A minibinder against a DUF4376 domain-containing protein

The target was a DUF4376 domain-containing protein from Pseudomonadaceae.

Target sequence: MYATWNETDQRWAFGIKGPGYVEITVNTHSALFAAQASGKGIARGDDGYPCIGEAVKLSINEHHALRTLQINQQCEAAVTGGFWSTALGRSYEYSSQMDDQLNLTGVILAGLDSLYACRDEQGLKEFRPHTAQEIRQVGDDFTAFKLQLLQKANRLKQLLDQALVAGDRAALESVTWEVEP

Starting binder: SRELRRALRELVREVARLIREAMRKGKSPEEIYRMLTAMYQEFADEFGLNYEDLKDYVFRRAIRLMQAQ

Predicted starting complex, target first:
Amino acid sequence: MYATWNETDQRWAFGIKGPGYVEITVNTHSALFAAQASGKGIARGDDGYPCIGEAVKLSINEHHALRTLQINQQCEAAVTGGFWSTALGRSYEYSSQMDDQLNLTGVILAGLDSLYACRDEQGLKEFRPHTAQEIRQVGDDFTAFKLQLLQKANRLKQLLDQALVAGDRAALESVTWEVEP
Amino acid sequence: SRELRRALRELVREVARLIREAMRKGKSPEEIYRMLTAMYQEFADEFGLNYEDLKDYVFRRAIRLMQAQ
């Protein structure tokens, strides 16, 4: 495998046989890419070959932007990942993908008793009888579930914004969906 | 040039797609940043652009594109 150093950019290109290229083994390439996956850079060694370099640092603005997007994505995944309701007198799990949300709204608006799909605690999905009132309760439970997640995402993003203003990388990195400080 | 502007728009869209996919797979900000390095290097070399300027331009526009959703 070939590695070519670009003097203007101060960076390596792999697989490209360019001016002043060096040849590296597949094992060396794998080791460099494994180090990169762990957060290290790929530098130019004193021997002119690619080597494991210093840890890569994003700017605090880049880090904040990606963290904000991650919180938004995690919130969306949670909203669409299903929810539980006791509208039928015991806990059932309801699907909440975008088309499921639209379907639930449509059934509520129809105002009729309906067979509606849900899963029991063992994961068995069946179309179960719901009264119009029970369907409305499922909708209310989803609304409350979604609101809690949106508020969590908002609190986490406020913490990300505060860390950015403070220039505090450790605070920025401590904000996760799983652990709300 | 017109060719460069079109290619930049396509790169921005592709970077946004890759970031979205990587986040869905649970990749860290550092992992996402590193996944894009080869794309920036190849594009910069092809069009004779400064790597850091290209990266900053494309990253900022890709983030804006994803936030507009």

All structures and binding effects described here were computed rather than measured, and the predictions may be mistaken.

The first step made M23F, K55M and F59E in the starting binder, and predicted binding got far worse. M23, on the binder's first helix, had rested against target L69 and Q70. On its third helix, K55 had formed a salt bridge with target E62, and F59 had lain against target E62 and L66. The variant could not be placed reliably on the target. Removing a positive charge and adding a negative one beside an acidic residue was a plausible cause, though the individual effects could not be separated. The starting design remained the template.

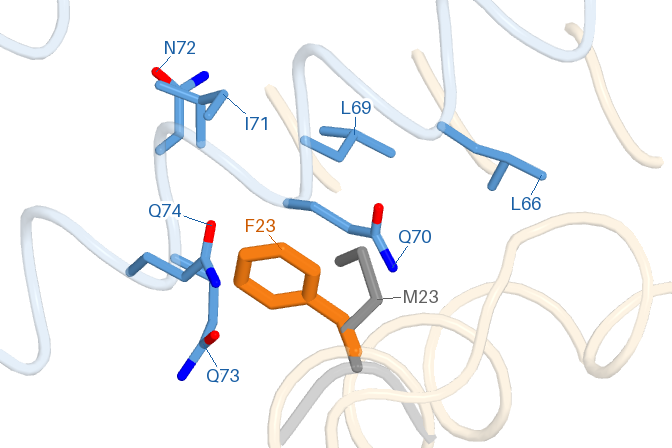
M23F near target L66, L69 and Q70, with the variant laid onto the earlier pose, the old side chain gray, the new one orange and the target's residues blue. These views use one predicted model apiece and draw its polar contacts as dashes; the text goes by what most predictions agree on, which may be fewer bonds.

Following A44M and F59I, the binder was predicted to bind far less tightly, and the template stayed. A44, on the second helix, had no steady contact with the target, and the variant had no dependable binding mode. Isoleucine kept position 59 hydrophobic, but its short, branched shape may have covered target E62 and L66 less well than a flat ring. The extra bulk at 44 could also have contributed.

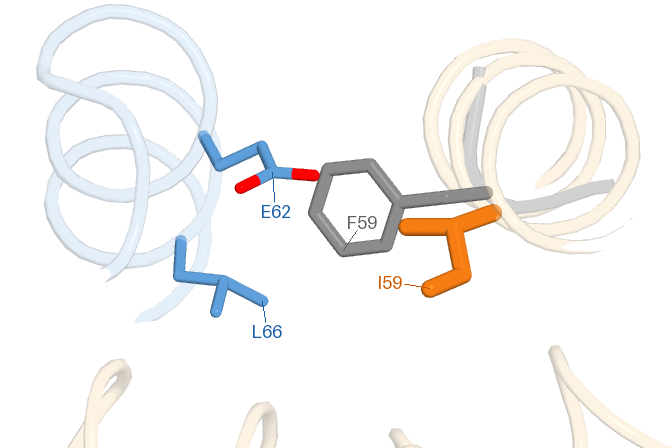
F59I beside target E62 and L66, with the variant laid onto the earlier pose.

The next change was R34L with F59N, and the predicted hold on the target was far looser. The pair was dropped. R34, on the binder's second helix, had made no consistent contact, so the more evident loss was again the ring at 59. A small polar amide would be a poor partner for target L66, although the uncertain placement left that an inference.

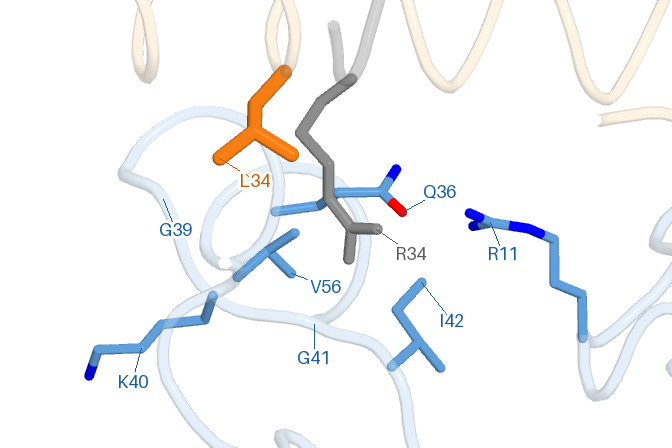
R34L near target Q36, G39 and V56.

When it came to E30L, Q41S and I63F, predicted binding again fell sharply, and none was kept. In the binder, E30 had touched target L58 while sitting near the like charge of target E173, Q41 had hydrogen-bonded to the backbone of target W12, and I63 had fitted against target A65 and L69. No convincing complex emerged. Any benefit from removing the charge may have been outweighed by a serine too short for the hydrogen bond or a phenylalanine too large for its site.

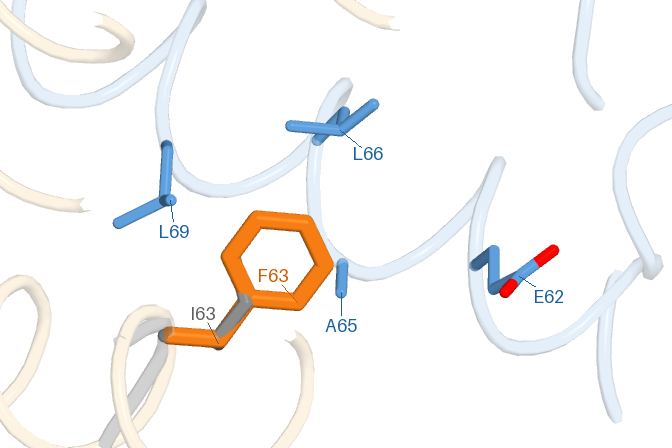
I63F near target A65 and L69, with the variant laid onto the earlier pose.

With Q41I, L49S and K55S, the binder was expected to bind much more weakly, so the template was unchanged. L49, in a binder loop, had only grazed target D9. The other substitutions removed the side chains that bonded to the target's W12 backbone and E62. Losing polar anchors on both the second and third helices could explain why the variant found no settled position.

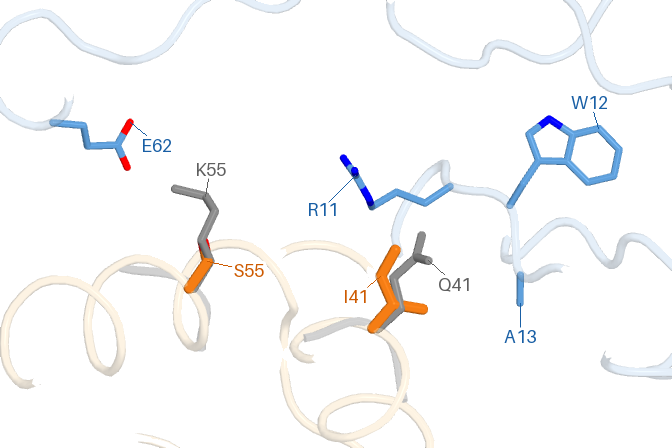
Q41I and K55S near target R11, W12 and E62, with the variant laid onto the earlier pose.

The combination of I32L, T37I and Q41E also left the modelled hold far looser and was discarded. On the binder's second helix, I32 had leaned on target L66 and T37 had brushed target R11. Glutamate resembles glutamine in shape but cannot ordinarily donate a hydrogen bond, which may have mattered at the target's W12 backbone. With no trustworthy structure for the variant, the other two substitutions remained equally open suspects.

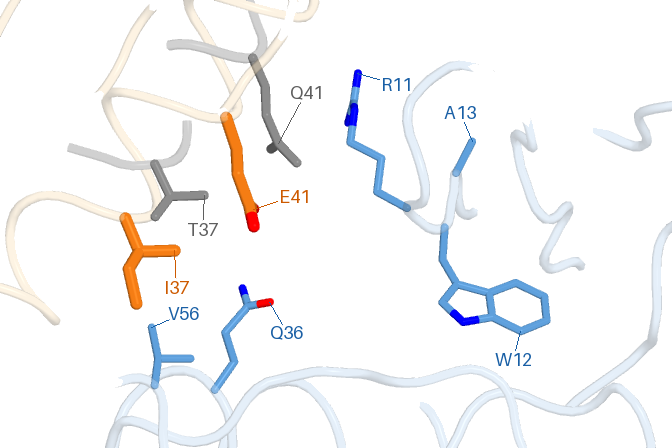
Q41E and T37I near target R11, W12 and Q36.

For R24F, P29M and Q41R, predicted binding got worse, and the template stood. Binder position 24 stayed at the fringe of target Q73. P29, early in the second helix, had nestled against target H63, L66 and R67, whereas methionine reached only L66. R41 gave up the bond to target W12, instead lying against target F33 and bonding to Q36. Binder Y51 also lost its backbone hydrogen bond to target D9. The new contacts apparently did not repay these losses.

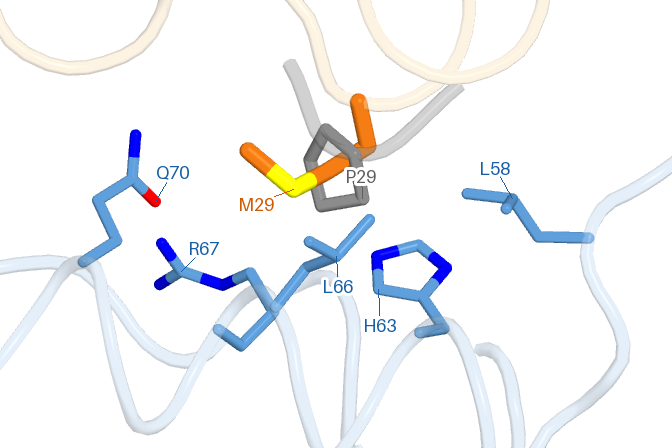
P29M near target H63, L66 and R67, with the old binder laid onto the new pose.

Following R24K and M66V, the binder was predicted to bind more tightly, and this variant became the template. The substituted residues kept their partners: K24 skimmed target Q73, and V66, on the third helix, sat against target L69. Elsewhere, binder Y33 gained contact with target E62, and binder Q67 with target L69. The smaller valine may have let the helix settle closer, but neither substitution was tested alone.

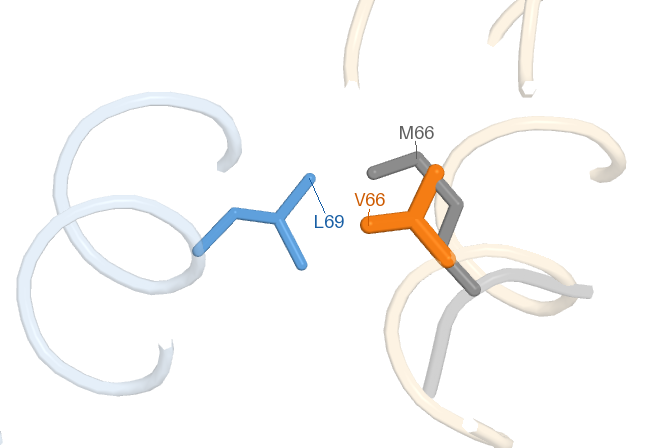
M66V beside target L69, with the old binder laid onto the new pose.

Next came D45F and N50K, whose predicted effect was a looser hold, and they were not retained. In the new template, binder D45 had lain against target F14 and hydrogen-bonded to its backbone, while N50, in the loop after the second helix, had bonded to target D9. F45 merely brushed target I16, and K50 hardly reached D9 despite its opposite charge. Binder E30 also left target L58, and Q41 lost a bond to target R11. This part of the target seemed to prefer short, well-placed polar groups.

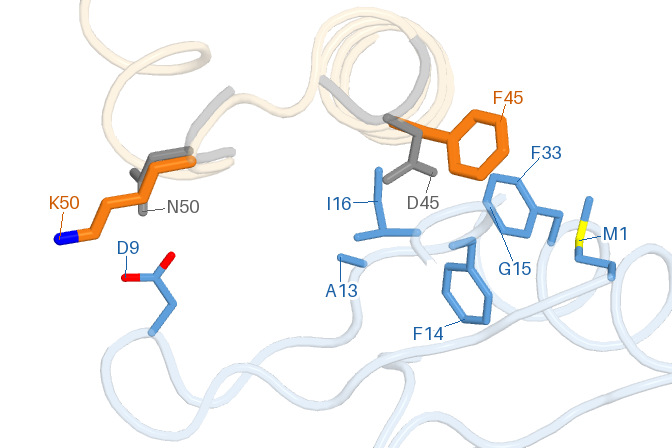
D45F and N50K near target D9, F14 and I16.

When it came to I32S, A38D and N50S, predicted binding stayed about where it was, and the template was kept. Binder S32 lost the isoleucine's contact with target L66. D38, however, bonded to target Q36 and touched A37, where alanine had only skimmed Q36, and S50 preserved the bond to target D9. The backbone of binder K27 gained a bond to target Q70, and binder D45 met target A13. The gains and the loss may have cancelled.

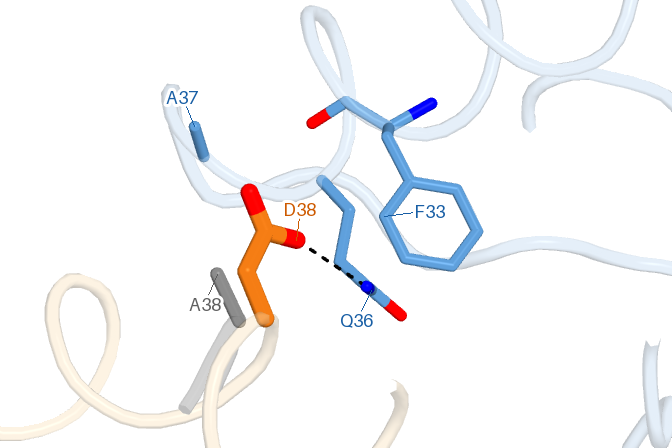
A38D near target F33, Q36 and A37.

After M23L, I63V and Q67A, the binder was expected to bind more tightly, and all three entered the template. Binder M23 had touched target L66, L69 and Q70, and leucine exchanged L66 for Q73. V63 kept the contacts with target A65 and L69, while A67 largely withdrew from L69. Farther away, binder D45 gained a salt bridge with target R11 and contact with A13. Binder Q41 let go of target R11, W12 and F33 and bonded to Q36. Compact side chains around target L69 may have allowed a better overall seating, though the credit belonged to the set.

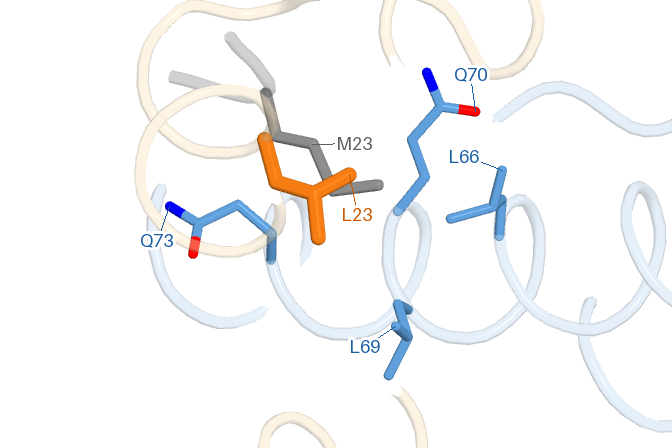
M23L beside target L66, L69, Q70 and Q73.

The single substitution Y51S made the predicted hold far looser and was rejected. Y51, on the binder's third helix, had lain against target R11 and bonded through its backbone to target D9. Serine scarcely touched R11, the backbone bond disappeared, and binder Q41 lost its bond to target Q36. An aromatic ring offers a broad surface for an arginine, and here it probably also held the surrounding polar contacts in position.

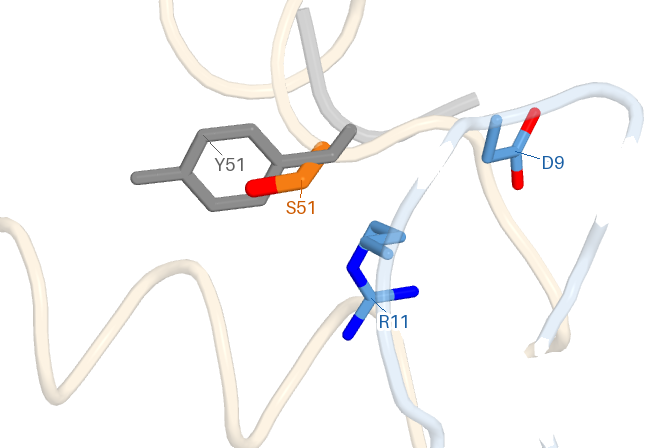
Y51S beside target D9 and R11.

With I19P and A44F, predicted binding got far worse, and the template remained. In the template, binder I19 only lightly touched target L66 and L69, as did binder A44 with target R11, yet the variant had no credible docked arrangement. Proline within the first helix would break its backbone hydrogen bonding, so damage to the fold was a likely explanation. Crowding by F44 was also possible.

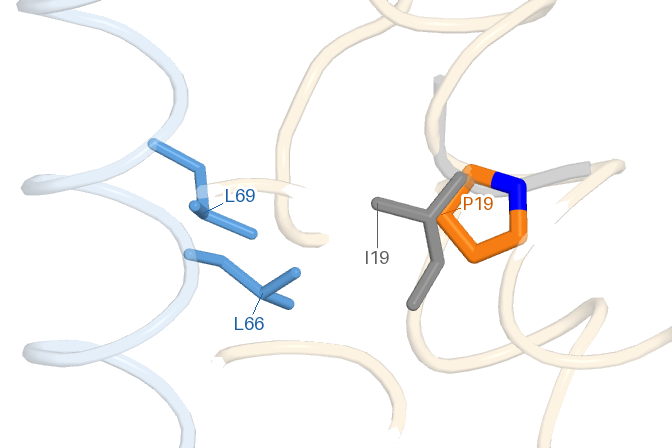
I19P near target L66 and L69, with the variant laid onto the earlier pose.

Following Q41N and N50Y, the binder was predicted to bind less tightly, and neither was carried forward. Binder N41 kept the bond to target Q36 and added one to R11. Y50 spread over target N6, T8 and D9 but gave up the hydrogen bond to D9, and binder R34 lost its packing against target A37. The result was consistent with the D9 bond mattering more than added surface, without proving it.

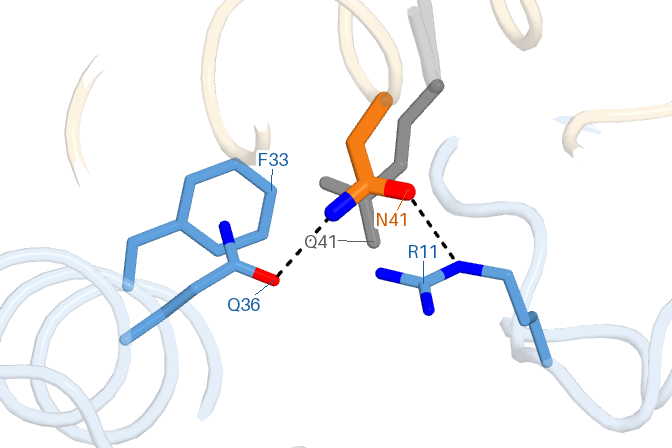
Q41N near target R11, F33 and Q36.

The pairing of K24R and Q41Y loosened the modelled hold and was set aside. Binder R24, like the lysine, stayed marginal to target Q73. Y41 lay against target R11 and Q36 but no longer made the glutamine's hydrogen bond to Q36. That exchange was the visible difference, although the return to arginine at 24 could have played a part.

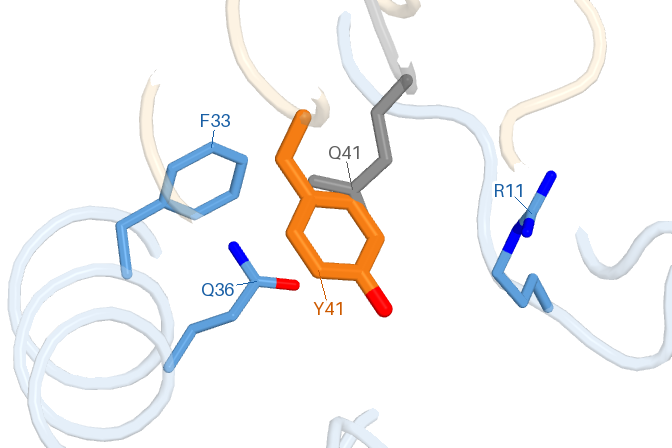
Q41Y near target R11, F33 and Q36.

When it came to R34Y alone, predicted binding got better, and the variant became the template. Binder R34 had by then come to lie along target A37, S38 and G39, bonding to the A37 backbone. Tyrosine covered the same residues, extended to target V56 and L58, and bonded to the V56 backbone instead. Binder Y33 gained a bond to target E62, while binder E30 and I32 lost contact with target L58 and L66, respectively. Tyrosine probably suited this site because its ring could cover nonpolar surface while its hydroxyl could meet exposed backbone.

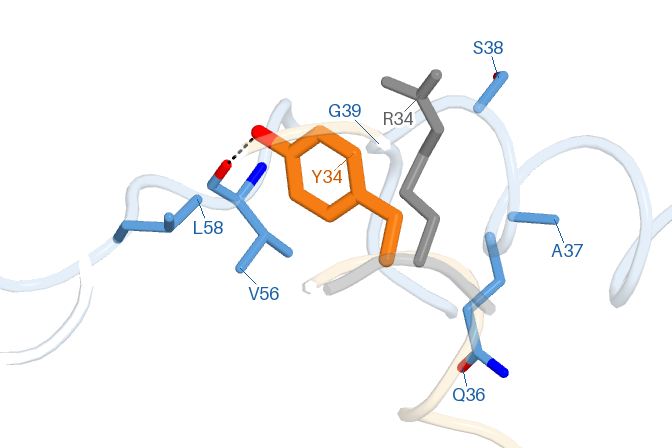
R34Y among target A37, S38, G39, V56 and L58.

Following L23V, K24E and K55Y, the binder was predicted to bind far less tightly, and the template was retained. Binder V23 kept the leucine's partners, and E24 moved against target Q73. Y55 touched and hydrogen-bonded to target E62, but the salt bridge was gone. Binder Y33 lost E62 altogether, and Y34 lost target S38. New contacts from binder K27 to target Q70, and from binder E30 to target L58 and H63, did not compensate. A neutral ring may have been a poor replacement for the charge facing E62, especially with binder D56 nearby.

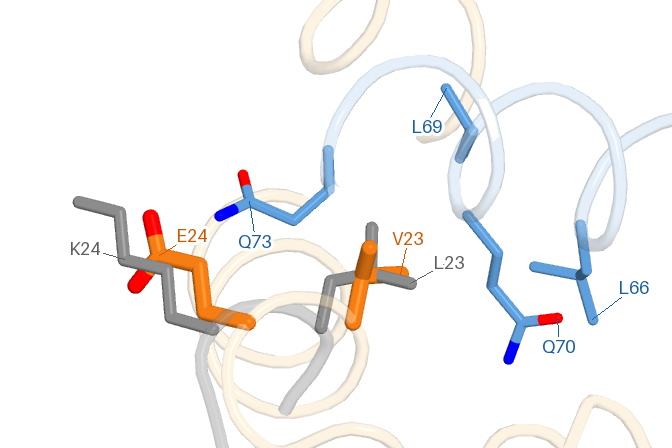
L23V and K24E near target L69, Q70 and Q73.

The change of P29M, Y33M and F59M left the predicted hold far looser, and it was not adopted. Binder P29 had touched target L66, R67 and Q70, and F59 had covered target E62, A65 and L66, but each methionine kept only L66. M33 touched target L58 and L66 while losing the tyrosine's packing and hydrogen bond at E62. Binder Y34 also came away from target A37, V56 and L58. Flexible chains apparently could not reproduce the fit of the rigid rings.

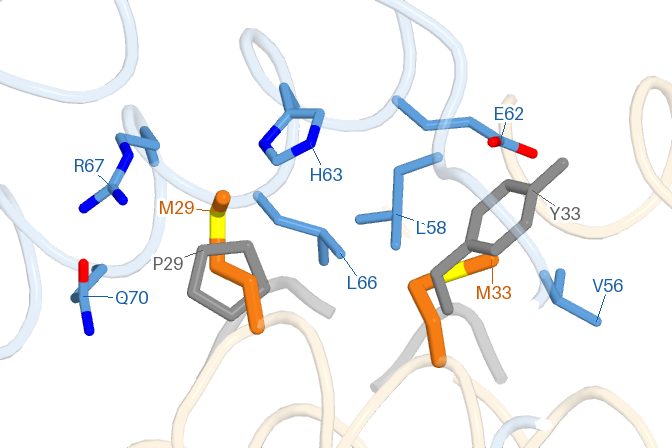
P29M and Y33M near target L58, E62, L66, R67 and Q70.

The best design was therefore the template reached with R34Y, carrying M23L, R24K, R34Y, I63V, M66V and Q67A. It was predicted to bind far better than the start, with a confidently modelled interface.

Final binder: SRELRRALRELVREVARLIREALKKGKSPEEIYYMLTAMYQEFADEFGLNYEDLKDYVFRRAVRLVAAQ

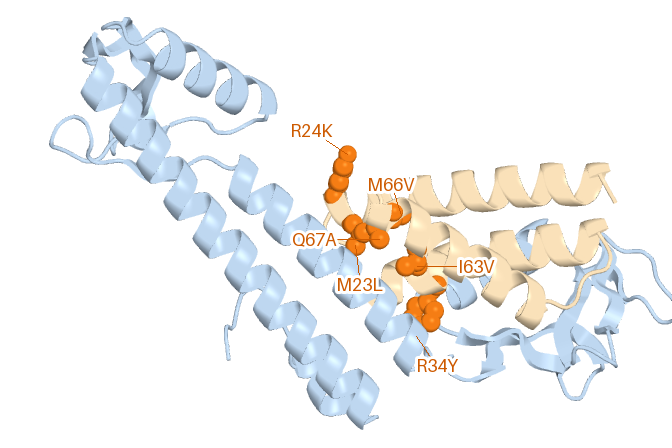
The final complex, with the target pale blue, the binder pale orange and the side chains that differ from the start as orange spheres.

Along the target helix running from E62 to Q73, the predictions favored compact hydrophobic residues around L69, namely binder L23, V63 and V66. They also favored binder P29 and F59 against target L66, with Y33 and a positive K55 at target E62. These preferences came from combined substitutions. The clearest single-position evidence supported two binder tyrosines: Y34, spanning target A37 to G39, V56 and L58, and Y51, against target R11.

Elsewhere the predictions favored modest polar side chains on the binder: Q41 for target Q36, D45 for target R11 and the F14 backbone, and asparagine or perhaps serine at 50 for target D9. They argued against trading those hydrogen bonds for bulk, removing the charge at 55, replacing the rings at 29, 33, 51 or 59, and putting proline inside the first helix. Binder E30 and D56 still sat near the like charges of target E173 and E62, and whether relieving either alone would help was never tested.